Mutational analysis of a minibinder against a Patescibacteria four helix bundle protein

The target is a four helix bundle protein from the Patescibacteria group.

Target sequence: MQELVALVYKLCKSLPEDEKYGLISQMKRAAVSVLSNFVEGYLKSSKKEKLLYLERSATSLLELEAQVEVCLVLGYLNESDSQIFSQKKSEVGYLLHRYKSKII

Starting binder sequence: SRAERIQRKVLKALKSPEGQRILEALLERFVPDPEVRRRIRRKFRKADSPEELKRALKEIIKEGPGAVRVVTQLFMFVSKSFTPEERREFAELL

Computed backbone of the complex, before any changes:
Amino acid sequence: MQELVALVYKLCKSLPEDEKYGLISQMKRAAVSVLSNFVEGYLKSSKKEKLLYLERSATSLLELEAQVEVCLVLGYLNESDSQIFSQKKSEVGYLLHRYKSKII
Amino acid sequence: SRAERIQRKVLKALKSPEGQRILEALLERFVPDPEVRRRIRRKFRKADSPEELKRALKEIIKEGPGAVRVVTQLFMFVSKSFTPEERREFAELL
Repeated sequence: MQELVALVYKLCKSLPEDEKYGLISQMKRAAVSVLSNFVEGYLKSSKKEKLLYLERSATSLLELEAQVEVCLVLGYLNESDSQIFSQKKSEVGYLLHRYKSKII
Repeated sequence: SRAERIQRKVLKALKSPEGQRILEALLERFVPDPEVRRRIRRKFRKADSPEELKRALKEIIKEGPGAVRVVTQLFMFVSKSFTPEERREFAELL
């Protein structure tokens, strides 16, 4: 989880700093939300609440992936950076999937 | 390339009735200025190739954070990341 946040912050340094239209801030926010929602849900006592926050974490991961795809289309990230992100996203997605299985 | 595959998926979605409904809902939700909505709508309508879509997207995100949200959510819609249930729920919300 923390490696995903670190990777996104690193990738955002590659983006033009004059991208003031919110893409950088939205990507950083989505990356942090993956972690924060996962931690929040882990600390809940009820299955219903755990699953709610897990869904929020997964949704944040999907949002982050879409933002990386936008960067790729705009030419802000290259294919190599996209592959590095995809590998980390898959690792996190697998973690979320395994944790969901433990709850149900 | 991966960029081209993504661009073709977005272009295909923009031509579909479902994609147009999603775009209109996103514009209403995230872009309060009707003039900005009209400019974004026009730029998407003119884009018929991956290169035209790339140019259109560069111009659209300059409209501000709301436009960035619209683009992000449109990409989420066209990606295989959504389950069928999430796609229905997303459409109903908008």

All structures and binding changes described here are computed by a model that assesses predicted interfaces, and none is measured.

The first design gives the binder tyrosine in place of Arg69, leucine in place of Val71 and lysine in place of Ser81. The modelled interface deteriorates sharply. Originally, Arg69 and Val71 in helix 5 rest against target Gln26 and Val70, respectively, while loop residue Ser81 has no stable contact. The mutant cannot be placed reliably, leaving the cause open, and the starting binder remains the current lead.

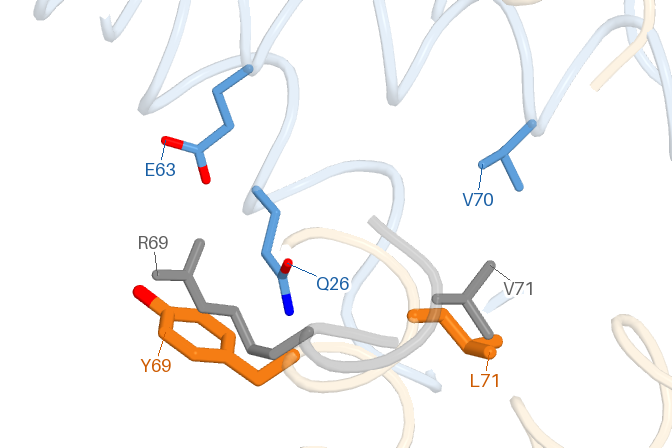
Tyr69 and Leu71 (orange) are overlaid on the earlier pose with the old side chains (gray) and target Gln26, Glu63 and Val70 (blue). Here and below, any dashes link polar atoms that lie close in one sampled model; the text goes by what most predictions agree on, which may be fewer bonds.

Asparagine in place of Ile6, glutamate in place of Ile61 and tryptophan in place of Pro65 are together predicted to be very harmful. Ile6 had lain against target Glu69 and Val73, whereas the other two only grazed the target. Losing two hydrophobic side chains may matter, but no dependable pose is available to check this.

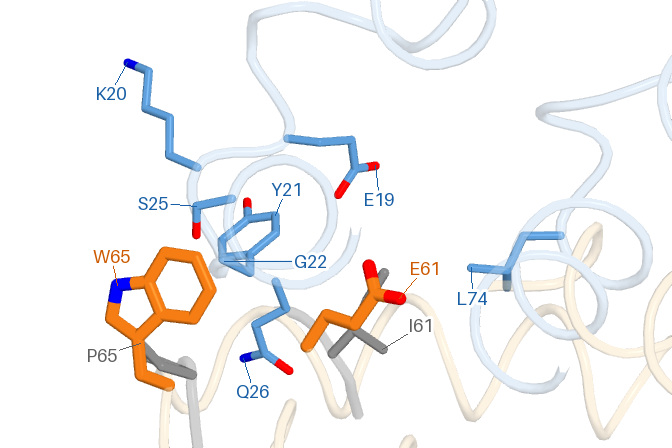
Trp65 and Glu61 are overlaid on the earlier pose, with target residues including Glu19, Gln26 and Leu74.

With alanine in place of Leu93, predicted affinity is higher. Neither residue holds a target contact from this helix 6 position, so the effect is presumably indirect, perhaps through a new contact between binder Ile61 and target Glu19. This design becomes the current lead.

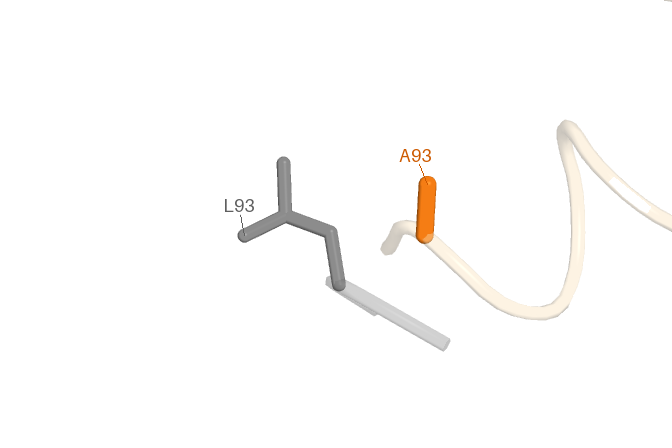
Alanine replaces Leu93, with no target residue near enough to draw.

Methionine in place of Gln7 leaves predicted affinity about the same. Both side chains reach target Val73 from helix 1, and the loss of a backbone hydrogen bond between binder Arg2 and target Glu79 has no evident cost. The mutation is not kept.

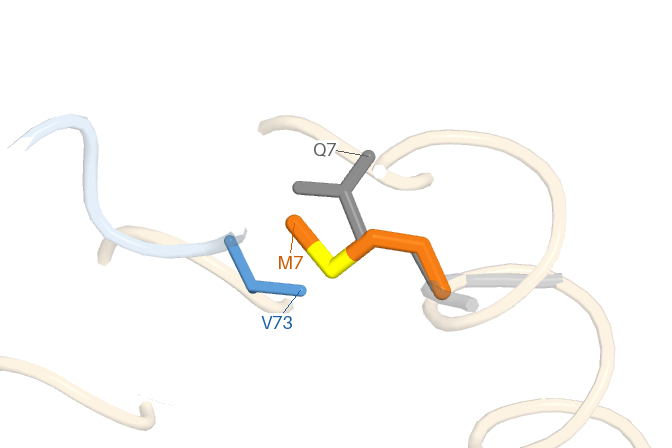
Methionine replaces Gln7 beside target Val73.

Tryptophan in place of Ile6 is expected to hurt greatly. It still touches target Glu69 and adds a hydrogen bond to it, but loses isoleucine's contact with target Val73. The large ring probably fits this nonpolar spot poorly, and the current lead retains Ile6.

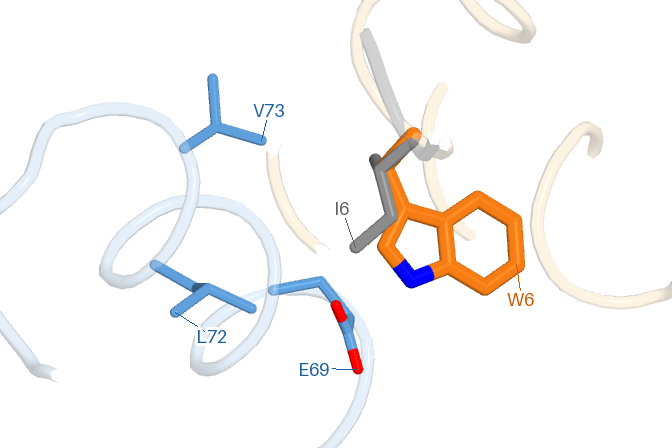
Tryptophan replaces Ile6 near target Glu69, Leu72 and Val73.

The next design has leucine in place of Arg2, glutamine in place of Arg69 and arginine in place of Ser79. The modelled interface improves. Leu2 stays against target Leu72 but gives up a salt bridge to target Glu69 and hydrogen bonds to Glu79 and Ser82. On helix 5, Arg79 forms salt bridges with target Glu65 and Glu69, where serine had no lasting partner. Binder Gln69 hydrogen bonds to target Gln26 and removes a positive charge that sat near target Arg29. Better charge matching is a plausible explanation, although no mutation is isolated. All three are carried forward.

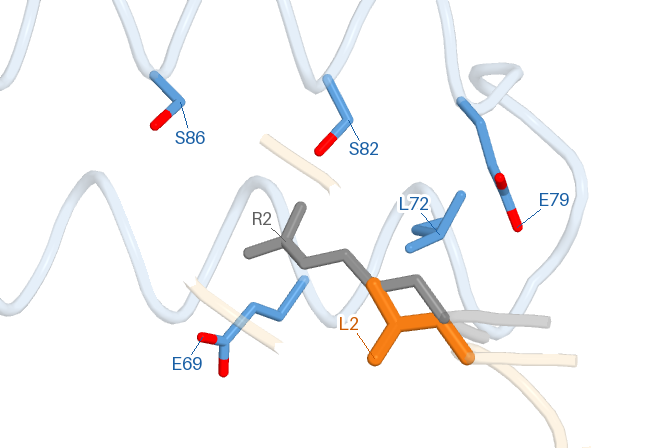
Leucine replaces Arg2, shown with target Glu69, Leu72, Glu79, Ser82 and Ser86.

Combining isoleucine in place of Phe75, leucine in place of Arg79 and lysine in place of Leu94 makes predicted affinity much lower. In the current lead, Phe75 covers target Glu69, Val70 and Val73, and the terminal Leu94 has a backbone hydrogen bond with target Gln83. The design removes both the aromatic ring and the charge behind Arg79's salt bridges, but its pose is too uncertain to interpret. It is discarded.

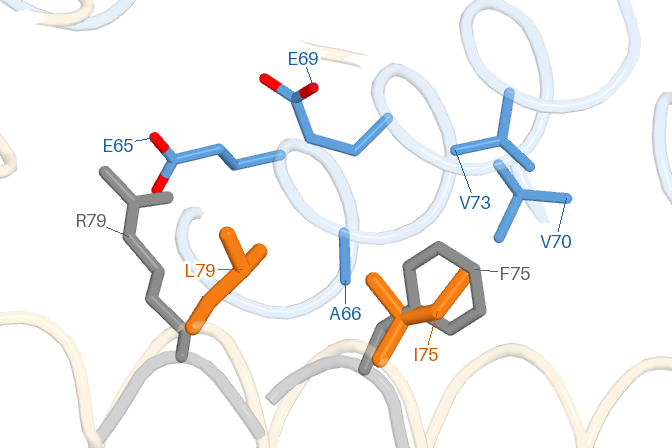
Isoleucine replaces Phe75 and leucine replaces Arg79, shown with target Glu65, Ala66, Glu69, Val70 and Val73.

Leucine in place of Ile6, valine in place of Phe75 and leucine in place of Phe90 are jointly predicted to be harmful. Leu6 only brushes target Glu69 and Val73, and Val75 meets target Ala66 instead of phenylalanine's partners. Binder Leu2 also leaves target Leu72, while position 90 has no stable contact either way. Looser packing around target Val73 may be responsible, and the current lead stands.

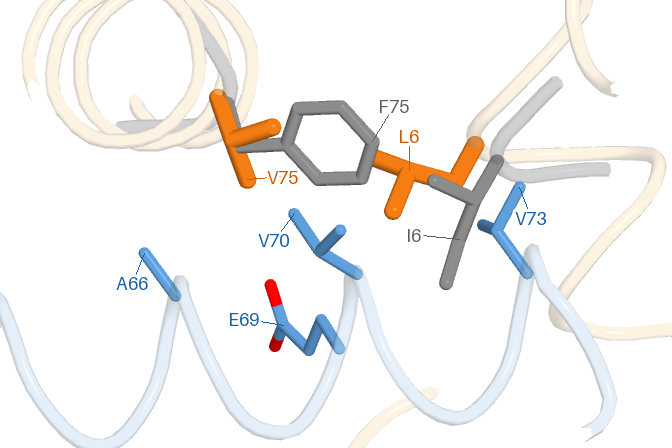
Valine replaces Phe75 and leucine replaces Ile6 near target Ala66, Glu69, Val70 and Val73.

With histidine in place of Thr72 and asparagine in place of Arg79, the modelled interface deteriorates severely. Thr72 had sat against target Glu63 and Gln67, hydrogen bonding to the latter. Histidine may be too bulky there, and neutral asparagine cannot form salt bridges, but without a reliable pose both explanations are tentative. Neither mutation is kept.

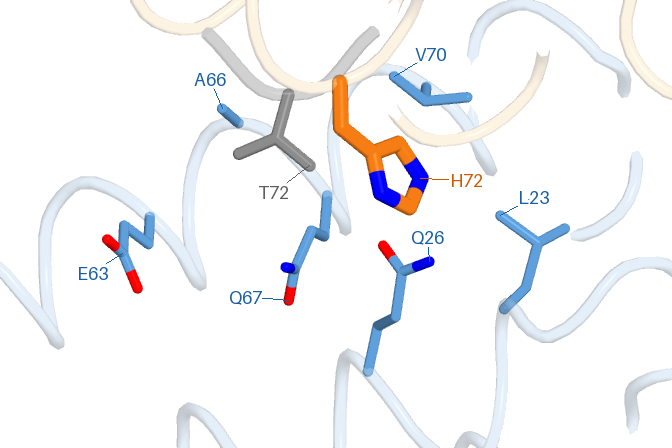
Histidine replaces Thr72 among target residues including Glu63, Ala66 and Gln67.

Tyrosine in place of Lys58, serine in place of Val68 and glutamate in place of Ala93 are expected to hurt substantially. Tyr58 in helix 4 keeps the contact with target Tyr76 but loses Leu74. Ser68 trades valine's packing against target Gly22, Leu23 and Gln26 for a hydrogen bond to the backbone of Tyr21. Binder Ile61 separates from target Glu19 and Leu23, and position 93 still has no steady partner. The lost packing appears to outweigh the new polar bonding, and the design is dropped.

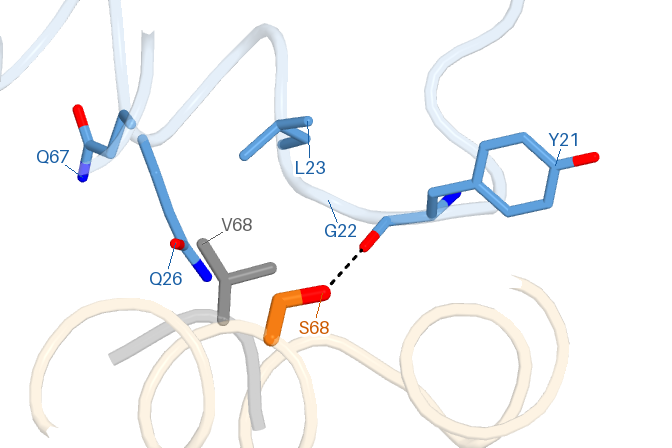
Serine replaces Val68 near target Tyr21, Gly22, Leu23 and Gln26.

Isoleucine in place of Met76, paired with aspartate in place of Glu86, is predicted to be helpful. Ile76 preserves methionine's contacts with target Leu62 and Glu63 and adds Ala66, while position 86 in helix 6 makes no stable contact before or after. A closer fit of the branched side chain could explain the gain, although the two mutations are not separated. Both enter the current lead.

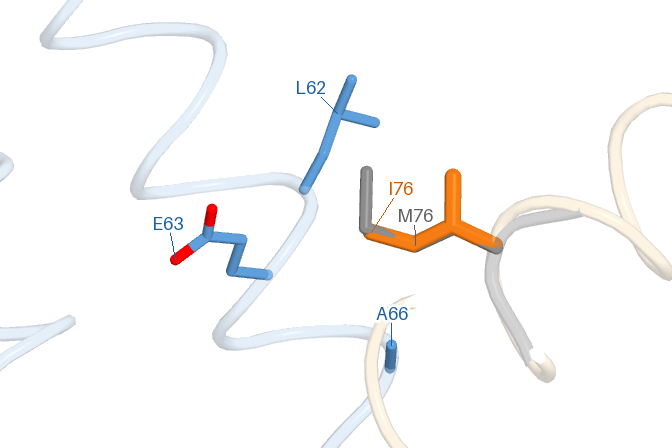
Isoleucine replaces Met76 beside target Leu62, Glu63 and Ala66.

With alanine in place of Phe75 and methionine in place of Ile76, predicted affinity is far lower. Ala75 scarcely reaches target Ala66 and Val70, and Met76 loses the Ala66 contact. In helix 1, Leu2 and Ala3 part from target Leu72, and Ile6 from target Val73. Because earlier leads tolerated Met76, the missing ring is the likelier main cause. The current lead is unchanged.

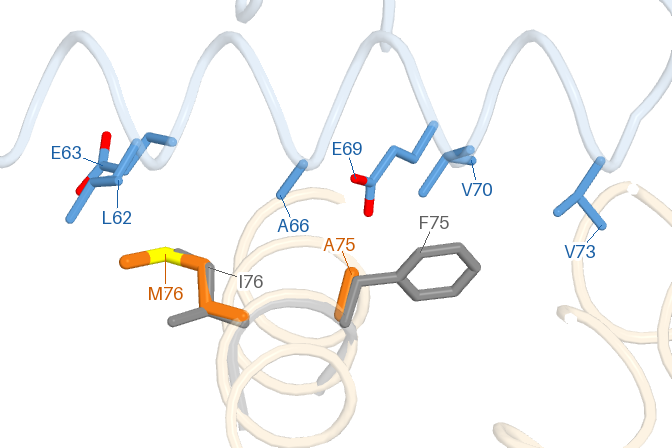
Alanine replaces Phe75 and methionine replaces Ile76, with target residues including Leu62, Ala66, Val70 and Val73.

Phenylalanine in place of Gln7 is expected to hurt. It still touches target Val73 but lacks the hydrogen bond that glutamine makes to that residue's backbone in the current lead. Binder Ala3 also shifts from target Leu72 to Val73. Since nonpolar methionine was predicted to be harmless earlier, the rigid ring may matter more than the lost bond. Gln7 stays.

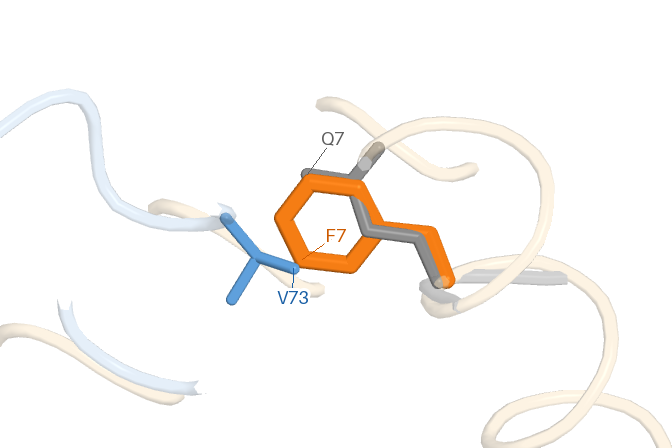
Phenylalanine replaces Gln7 beside target Val73.

Tyrosine in place of Phe75 is predicted to be very harmful. The ring still meets target Glu69, Val70 and Val73, and binder Ala3 merely moves from target Leu72 to Val73, so the contacts do not explain so large a loss. One possibility is the cost of burying a hydroxyl group in a largely nonpolar site. Phe75 is retained.

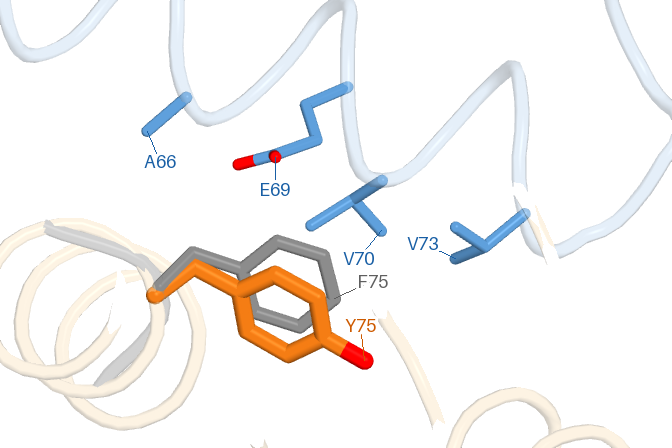
Tyrosine replaces Phe75 near target Ala66, Glu69, Val70 and Val73.

Another design carries serine in place of Pro32, isoleucine in place of Val68 and alanine in place of Glu92. The modelled interface improves. Ile68 touches target Gly22 and Gln26 but no longer Leu23, while positions 32, in a loop, and 92, in helix 6, remain without stable contacts. Binder Gln69 switches its hydrogen bond from target Gln26 to Glu63, and Arg79 gains packing against target Glu65. These mixed changes point to no single cause, and all three mutations join the current lead.

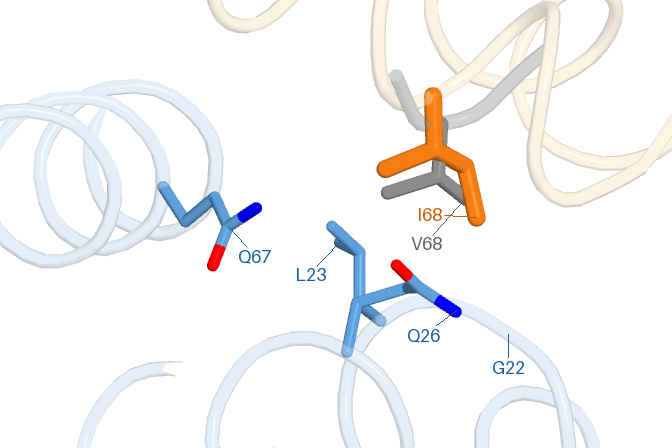
Isoleucine replaces Val68 near target Gly22, Leu23, Gln26 and Gln67.

Alanine in place of Leu57 gives lower predicted affinity. Leucine only skims target Val73 and Leu74 from helix 4, and alanine skims Leu74 alone, while binder Gln7 regains its hydrogen bond to the target Val73 backbone. These small changes hardly account for the result, so leucine may instead support the binder's own fold. The mutation is not kept.

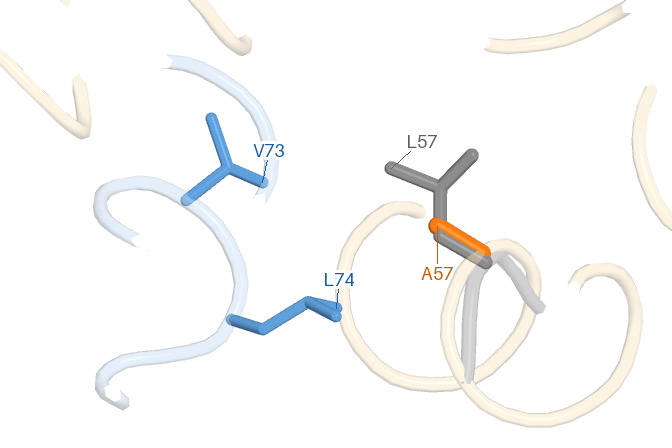
Alanine replaces Leu57 near target Val73 and Leu74.

The best design overall carries Leu2, Ser32, Ile68, Gln69, Ile76, Arg79, Asp86, Ala92 and Ala93. Its interface is modelled with confidence, and its predicted affinity is far higher than that of the starting binder.

Final binder sequence: SLAERIQRKVLKALKSPEGQRILEALLERFVSDPEVRRRIRRKFRKADSPEELKRALKEIIKEGPGAIQVVTQLFIFVRKSFTPEDRREFAAAL

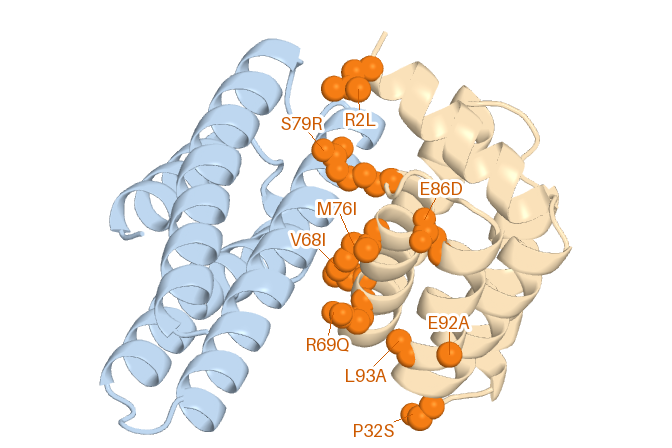
The final complex shows the target in pale blue and the binder in pale orange, with side chains that differ from the start as orange spheres.

The predictions favor a binder that lays a hydrophobic face of helix 5 along the target helix from Leu62 to Val73. At its center is phenylalanine at binder position 75, where every design with a replacement fares worse. It is flanked by Val71 against target Val70, isoleucine at 76 against target Leu62 and Ala66, and a branched nonpolar residue at 68 near target Gly22. Helix 1 covers target Leu72 and Val73 with Leu2, Ala3, Ile6 and a flexible glutamine or methionine at 7. Helix 4 sets Lys54 and Lys58 against target Leu74 and Ile61 against target Leu23.

Around this core, the favored designs have arginine at 79 facing target Glu65 and Glu69, threonine at 72 bonding to target Gln67, and neutral glutamines at 69 and 73 bonding to target Glu63, although none of these is tested alone. The predictions argue against large aromatic residues at binder positions 6 and 7, tyrosine or smaller side chains at 75, trimming Leu57 to alanine, and giving up nonpolar packing for an extra hydrogen bond.